Target, a helix-turn-helix transcriptional regulator from Mammaliicoccus: MICLKDPKQFREIIYKKGLSNSGLSKKANVSAATIHNLTREMSFITPITAKKICDALDLDFDVIFRIIENDTTKKSTLA

Starting antibody Fv (H: marks the heavy chain and L: the light, each numbered sequentially; target residues have no prefix): VH: QVQLVQSGAEVKKPGSSVKVSCKASGGTFSTFKISWVRQAPGQGLEWMGRILPILDRTNYAQKFQGRVTITADKSTSTAYMELSSLRSEDTAVYYCARGRSPYVDYPGYFAYWGQGTLVTVSS VL: DIQMTQSPSSVSASVGDRVTITCRASQGIDDFLAWYQQTPGKAPKLLIYAADSLESGVPSRFSGSGSGTDFTLTISSLQPEDFATYYCQQGYDLPFTFGPGTKVDIK

This is the structural model for those sequences.
Amino acid sequence: MICLKDPKQFREIIYKKGLSNSGLSKKANVSAATIHNLTREMSFITPITAKKICDALDLDFDVIFRIIENDTTKKSTLA
Amino acid sequence: QVQLVQSGAEVKKPGSSVKVSCKASGGTFSTFKISWVRQAPGQGLEWMGRILPILDRTNYAQKFQGRVTITADKSTSTAYMELSSLRSEDTAVYYCARGRSPYVDYPGYFAYWGQGTLVTVSS
Amino acid sequence: DIQMTQSPSSVSASVGDRVTITCRASQGIDDFLAWYQQTPGKAPKLLIYAADSLESGVPSRFSGSGSGTDFTLTISSLQPEDFATYYCQQGYDLPFTFGPGTKVDIK
């Protein structure tokens, strides 16, 4: 599961690059709802969505995102 | 087949605390936000806060900040809401609620609800 | 906090009637609006999400519209099971907030 490291920092990065949420949405080809929800810690995103955002911002993944491992049993992972 | 099953009704005295449980079944627990929503008799719905169990991350409505504690036990797929310093106006049905997906698009909507837990605060 | 209002507060209607309920947000919420149905003694049931998207298993007589601040729930032909209270809810910002409800009663 992928989420932002720091939503405040993410909003500052967008602002410093001269982008609105709608501007980032267009540049990344990601829905405006996704950008809104991401800045509000509303949800996780997919790897494809994370890549689109990183490419649009010209940033490495680890600058803005982190990966969260599911707390699952070994049986679940081996099936 | 997602189900949210809550603990039973409680009667409490003013100044005490209550802890309501919400056991989830029928799917993954840890990646979904569990919200708590209350409804006073004859009144509307009021969102109290939520937890994301995998991160142990909470958000509380300002009105309840300092009185509400929301927790989760991933091993039992159970969320808890504890409300302290109870007053008569805290008499309400308390619901837990969950969205359909852990992913973006429309995460602020509650597709699944517990049956509700009546908490009565009386002297 | 985003304030949600609803109109009317109640409506008396007959089976087969068209019923329209409106919801207004105190600021723009794009399409982050849900509608719930609640019968006495039961939990709310999600009907509409994203202003106009029908939840799975909800009859097609329910429809939603609107964006920004003004939203509408329509029941095209009221059925006996539709006599309930209806709530709108914004999912745009925390805290999530609900409208005060609209009671649909049998005439």

All structures and outcomes here are computed predictions, and none has been confirmed by experiment.

## Variant 1: L:Phe96

Arginine goes in place of L:Phe96, a CDR-L3 residue resting against Met42 in a target loop. The variant is a better predicted binder and becomes the template. L:Arg96 forms a salt bridge with Glu41, as now does H:Lys33, while H:Arg57 loses its own. A positive charge probably suits this acidic spot better than an aromatic ring.

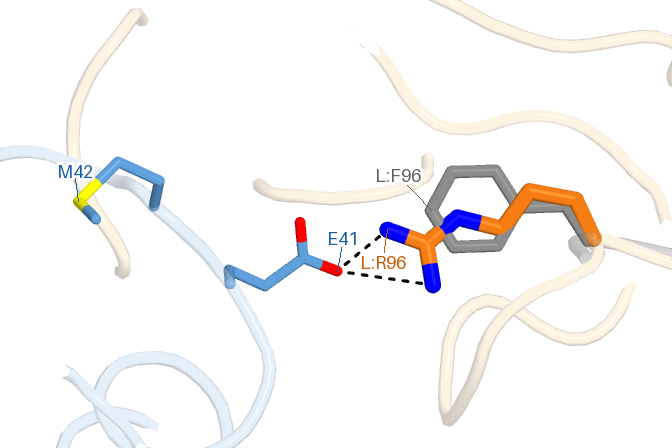
Arginine in place of L:Phe96 near Glu41 and Met42, with the old side chain gray, the new one orange and target residues blue. Dashes in these pictures mark polar contacts in a single prediction; only those that persist from model to model count as bonds in the text.

## Variant 2: H:Leu55 and H:Pro107

Isoleucine goes in place of H:Leu55, which lies against Met42 and Ile68 from CDR-H2, and alanine in place of H:Pro107, which meets Asn37 from CDR-H3. Predicted binding is about the same, so the template stays. H:Ile55 keeps only Met42, and H:Ala107 just grazes the target. The lost packing seems to matter little.

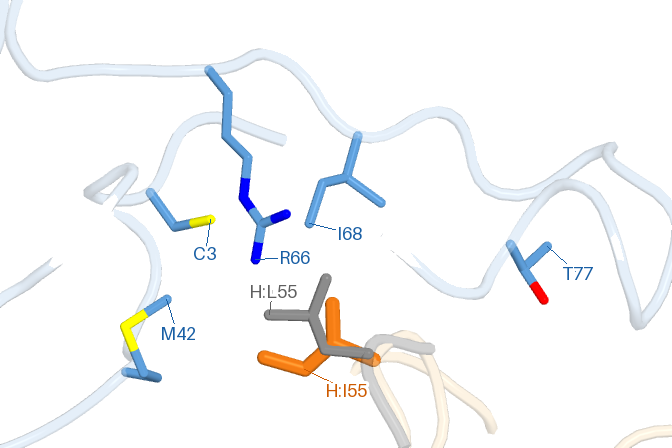
Isoleucine in place of H:Leu55, with Met42, Arg66 and Ile68 among the residues drawn.

## Variant 3: H:Lys33

In CDR-H1, H:Lys33 makes a salt bridge with Glu41 and hydrogen bonds to Ser43 and the Met42 backbone. With leucine in its place, the variant is a comparable predicted binder and is not adopted. H:Leu33 trades those polar contacts for nonpolar contact with Met42, which suggests that the charge is dispensable here.

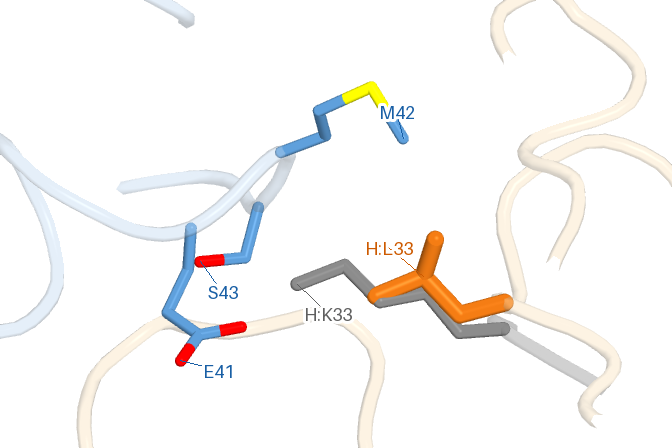
Leucine in place of H:Lys33 beside Glu41, Met42 and Ser43.

## Variant 4: H:Leu55 and H:Val104

This variant has methionine in place of H:Leu55, the neighbor of Met42 and Ile68, and arginine in place of H:Val104. The CDR-H3 valine nestles among Thr34, Asn37, Leu38, Ser43 and Ile45, its backbone hydrogen bonding to Asn37 and Phe44. The result is a poorer predicted binder, and the template stands.

H:Met55 keeps the old contacts and adds Cys3, whereas H:Arg104 only brushes Asn37. The likelier cause is a long, charged side chain failing to fit a snug site.

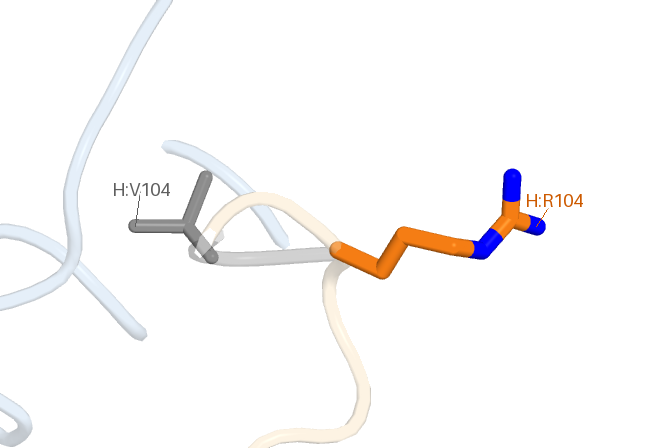
Arginine in place of H:Val104, with the old binder laid onto the new pose and no target residue close enough to draw.

## Variant 5: H:Pro102 and L:Tyr92

Glutamate goes in place of H:Pro102, which touches Met1 and shares a backbone hydrogen bond with Phe44. Tryptophan goes in place of L:Tyr92, which leans on and hydrogen bonds to the helix residue His36. Together they make a poorer predicted binder and are dropped. H:Glu102 contacts Met1 and Phe44 without the backbone bond, while L:Trp92 preserves the His36 contacts. Losing proline's rigidity may be the cost, though neither mutation is tested alone.

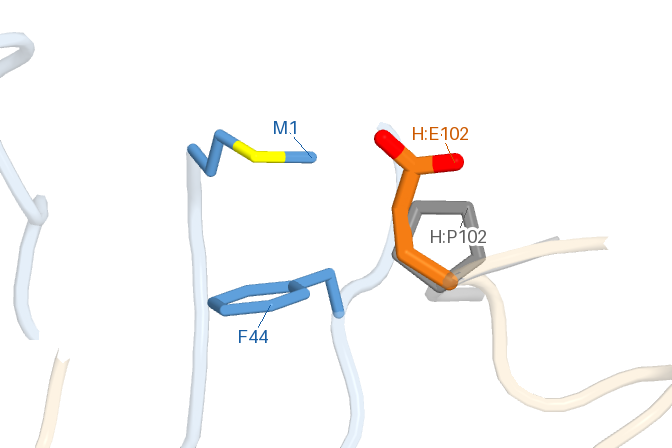
Glutamate in place of H:Pro102 near Met1 and Phe44.

## Variant 6: H:Leu55 and H:Arg57

The mutations are arginine in place of H:Leu55 and valine in place of H:Arg57. Both old residues contact Met42, and the leucine also meets Ile68. Neither a better nor a poorer predicted binder, the variant is set aside. H:Arg55 retains the leucine's partners and hydrogen bonds to the Leu4 and Lys5 backbone, but sits near the like-charged Arg66. H:Val57 falls out of contact. Gains and losses may cancel.

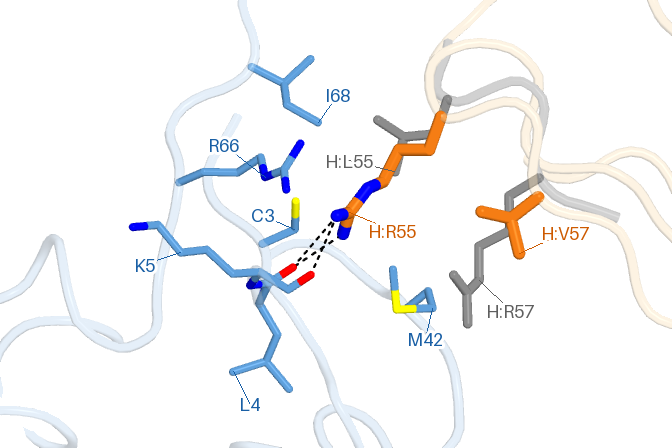
Arginine in place of H:Leu55 and valine in place of H:Arg57, with Leu4, Lys5, Met42, Arg66 and Ile68.

## Variant 7: H:Thr28 and H:Lys33

Serine goes in place of H:Thr28, which skims Asn70 and Thr72, and tyrosine in place of H:Lys33, the polar partner of Glu41, Met42 and Ser43. This is an equivalent predicted binder, leaving the template unchanged. H:Ser28 has no lasting contact, and H:Tyr33 hydrogen bonds to the Glu41 backbone. Again the lysine's salt bridge looks replaceable.

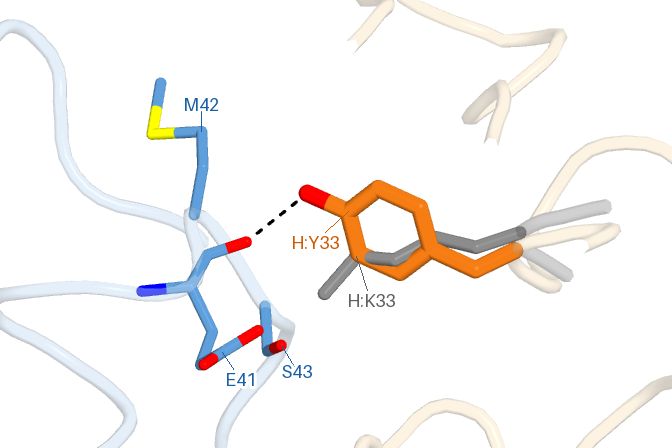
Tyrosine in place of H:Lys33 beside Glu41, Met42 and Ser43.

## Variant 8: H:Thr31 and H:Val104

Isoleucine goes in place of H:Thr31, a CDR-H1 contact for Met1, Phe44 and Asn70. Alanine goes in place of H:Val104, wedged between the Thr34 helix and the Phe44 strand. A better predicted binder results, and both mutations enter the template.

H:Ile31 touches only Met1. H:Ala104 keeps Thr34 and the backbone bonds to Asn37 and Phe44. The shrinking contacts do not explain the gain, though a small residue at H:104 may let the loop seat more easily.

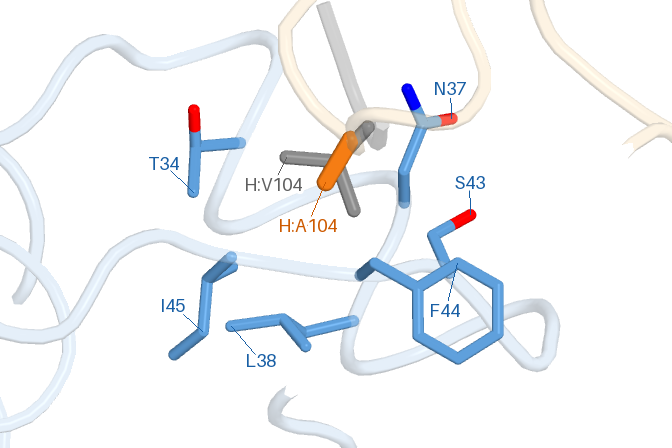
Alanine in place of H:Val104 among Thr34, Asn37, Leu38, Ser43, Phe44 and Ile45.

## Variant 9: H:Lys33 and H:Tyr103

Here arginine stands in place of H:Lys33, which binds Glu41, Met42 and Ser43, and tryptophan in place of H:Tyr103, which spreads across Met1, Phe44, Ile45 and Thr46. The variant is a poorer predicted binder and goes no further. H:Arg33 hydrogen bonds to the target backbone without a salt bridge, and H:Trp103 loses Thr46. Since other residues are tolerated at H:33, the bulkier ring is a plausible but unproven cause.

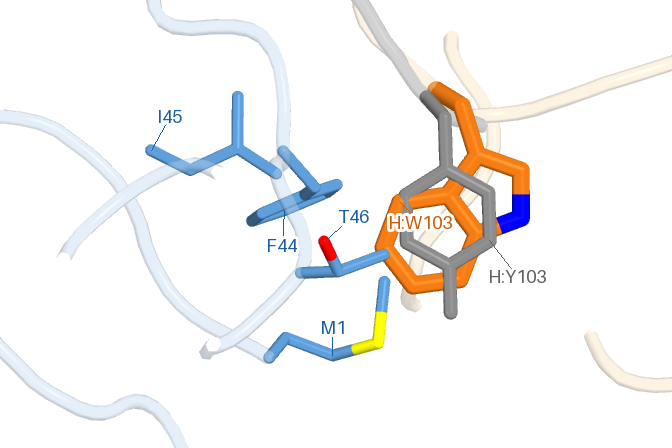
Tryptophan in place of H:Tyr103 near Met1, Phe44, Ile45 and Thr46.

## Variant 10: H:Pro102

The single mutation is glycine in place of H:Pro102, which in this template only grazes Met1 and Phe44. It yields a poorer predicted binder, so proline stays. H:Gly102 actually gains a backbone hydrogen bond with Phe44, so proline's value probably lies in holding CDR-H3 in shape.

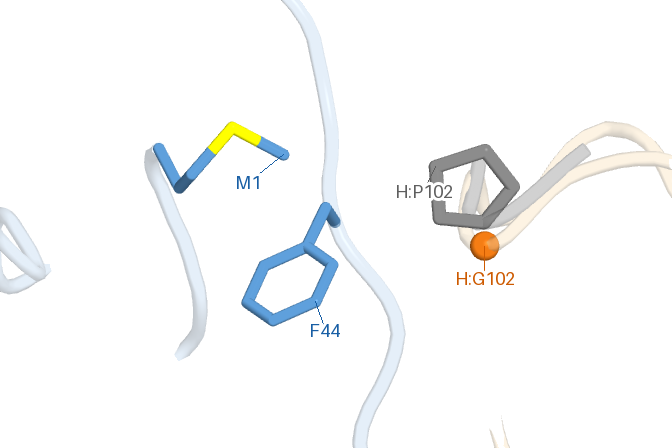
Glycine in place of H:Pro102 near Met1 and Phe44.

## Variant 11: H:Asp105 and H:Pro107

Proline goes in place of H:Asp105, which lightly meets Ser31, Ala33 and Thr34, and phenylalanine in place of H:Pro107, which skims Ala33 and Asn37. The pair gives a better predicted binder, now the template. Both new residues settle against Ala33, and the H:Tyr106 backbone takes over from H:Ala104 in hydrogen bonding to Asn37. Nonpolar cover for this helix likely helps, though the credit cannot be divided.

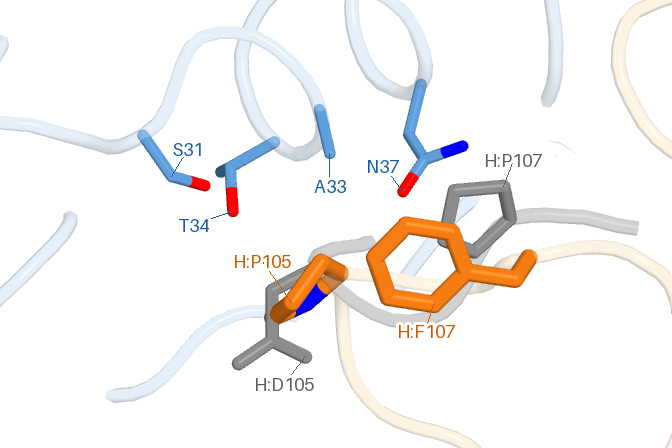
Proline in place of H:Asp105 and phenylalanine in place of H:Pro107, with Ser31, Ala33, Thr34 and Asn37.

## Variant 12: H:Ser30 and H:Lys33

Threonine goes in place of H:Ser30, at the fringe of Asn70, Asp71 and Thr72, and proline in place of H:Lys33, which binds Glu41 and the Met42 backbone. This is a far poorer predicted binder and is discarded. H:Thr30 remains peripheral, H:Pro33 makes no lasting contact, and H:Phe107 shifts from Ala33 to Glu41 and Ser43. Leucine and tyrosine are tolerated at H:33, so proline may be distorting the backbone there.

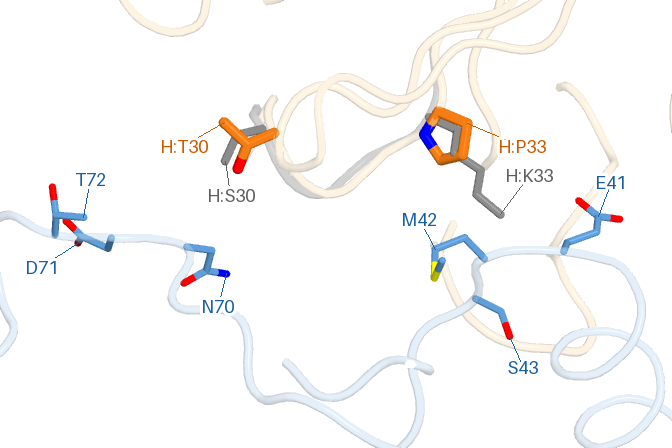
Threonine in place of H:Ser30 and proline in place of H:Lys33, with Glu41, Met42, Ser43 and Asn70.

## Variant 13: H:Tyr106 and L:Asp93

The variant carries glycine in place of H:Tyr106, whose backbone hydrogen bonds to Asn37, and leucine in place of L:Asp93, the salt-bridge partner of Arg40. It is a much poorer predicted binder, and the template holds. H:Gly106 loses contact, and L:Leu93 only brushes Arg40. Either a slacker CDR-H3 or the missing charge pair could account for the drop.

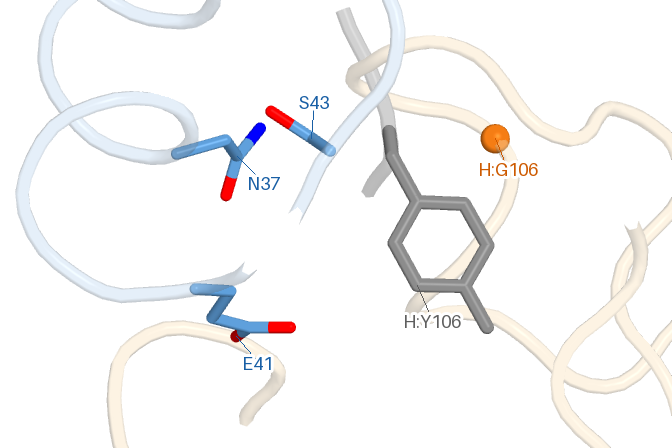
Glycine in place of H:Tyr106, with Asn37, Glu41 and Ser43.

## Variant 14: H:Phe32 and L:Gly91

Tyrosine goes in place of H:Phe32, which has no regular target contact, and alanine in place of L:Gly91, which just reaches Glu41. The outcome is a better predicted binder, and both are carried forward.

Neither residue gains a contact. Elsewhere, H:Ser30 hydrogen bonds to Asn70, H:Ile54 meets Phe44 and H:Tyr103 meets Thr46, while the H:Lys33 salt bridge and the H:Tyr106 hydrogen bond disappear. The benefit may be indirect, through how the loops sit.

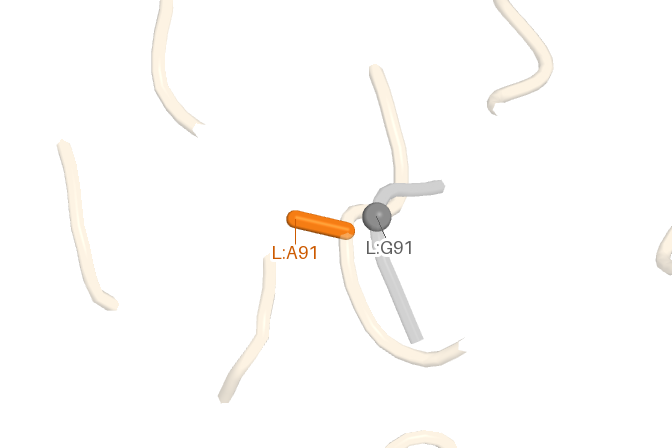
Alanine in place of L:Gly91, with no target residue close enough to draw.

## Variant 15: H:Pro102 and H:Tyr103

Valine goes in place of H:Pro102, which lies against Met1, and asparagine in place of H:Tyr103, which covers Met1 and Phe44 through Thr46. A far poorer predicted binder emerges, and neither mutation is kept. Both new residues merely graze Phe44, and H:Ala104 loses its hold on Thr34, Asn37 and the Phe44 backbone. The proline and the aromatic ring together probably anchor this stretch.

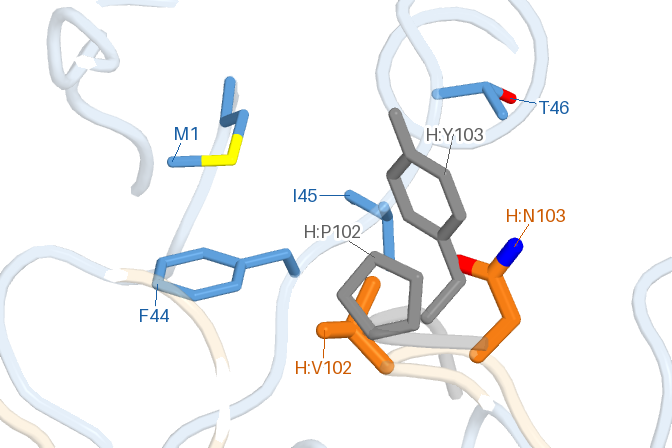
Valine in place of H:Pro102 and asparagine in place of H:Tyr103, with Met1, Phe44, Ile45 and Thr46.

## Variant 16: H:Ile31 and L:Phe32

Leucine goes in place of H:Ile31, next to Met1, and aspartate in place of L:Phe32, whose ring lies along Ala33, His36 and Asn37 from CDR-L1. The variant is a much poorer predicted binder and is left behind. H:Leu31 adds Phe44 and Asn70, but L:Asp32 scarcely reaches Ala33. Stripping the aromatic cover from the helix is the likelier cause.

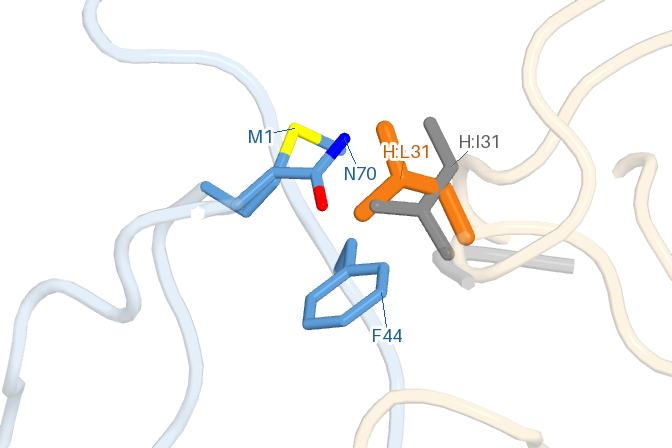
Leucine in place of H:Ile31 near Met1, Phe44 and Asn70.

## Variant 17: H:Thr28 and L:Tyr92

Valine goes in place of H:Thr28, which skims Asn70, and histidine in place of L:Tyr92, the partner of His36. As a predicted binder the variant is level with the template, which stays. H:Val28 remains marginal, and L:His92 keeps both the packing and the backbone hydrogen bond with His36, so a smaller ring appears sufficient.

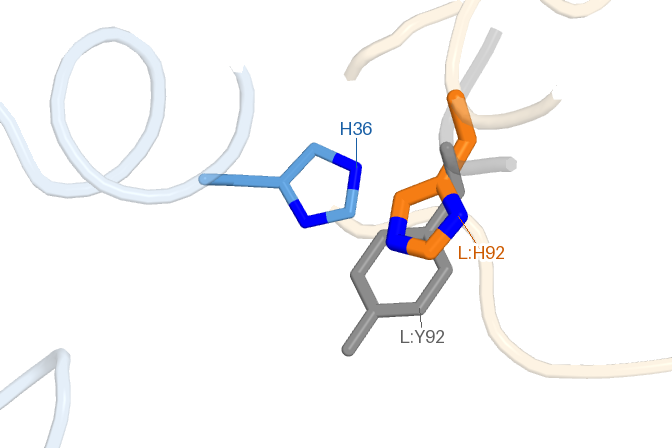
Histidine in place of L:Tyr92 beside His36.

## The resulting design

The best design is variant 14, a far better predicted binder than the start, with a confidently modelled interface. Its new residues are H:Ile31, H:Tyr32, H:Ala104, H:Pro105, H:Phe107, L:Ala91 and L:Arg96.

Final sequence: VH: QVQLVQSGAEVKKPGSSVKVSCKASGGTFSIYKISWVRQAPGQGLEWMGRILPILDRTNYAQKFQGRVTITADKSTSTAYMELSSLRSEDTAVYYCARGRSPYAPYFGYFAYWGQGTLVTVSS VL: DIQMTQSPSSVSASVGDRVTITCRASQGIDDFLAWYQQTPGKAPKLLIYAADSLESGVPSRFSGSGSGTDFTLTISSLQPEDFATYYCQQAYDLPRTFGPGTKVDIK

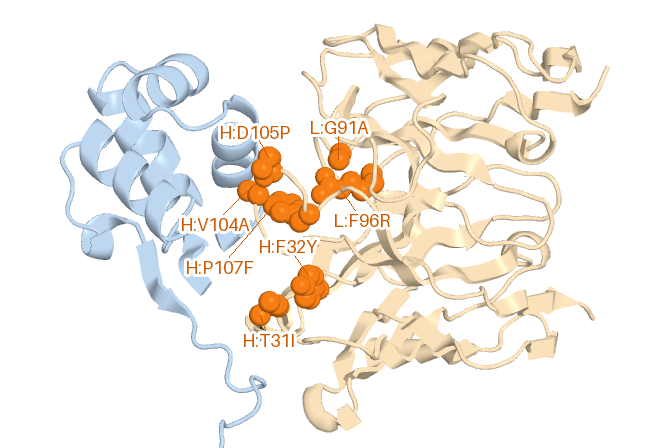
The final complex, with the target pale blue, the binder pale orange and side chains that differ from the start as orange spheres.

## What the target wants

Along the target's Met1 and Phe44 strands, the predictions favor a rigid proline at H:102, tyrosine at H:103 and a small residue at H:104 whose backbone pairs with Phe44. H:Leu52 and H:Ile54 add hydrophobic contact with Phe44. On the helix bearing Ala33, His36 and Asn37, they favor nonpolar or aromatic cover from H:Pro105, H:Phe107, L:Phe32 and L:Tyr92. They also favor complementary charges, with L:Arg96 joining H:Arg50 at Glu41 and L:Asp93 facing Arg40.

H:28, H:33 and H:55 accept some variety without predicted gain. The predictions argue against replacing H:Pro102, the clearest case because glycine is tested there alone. From paired mutations, they also caution against a long charged residue at H:104, proline at H:33, losing the rings at H:103 or L:32, and removing H:Tyr106 together with L:Asp93.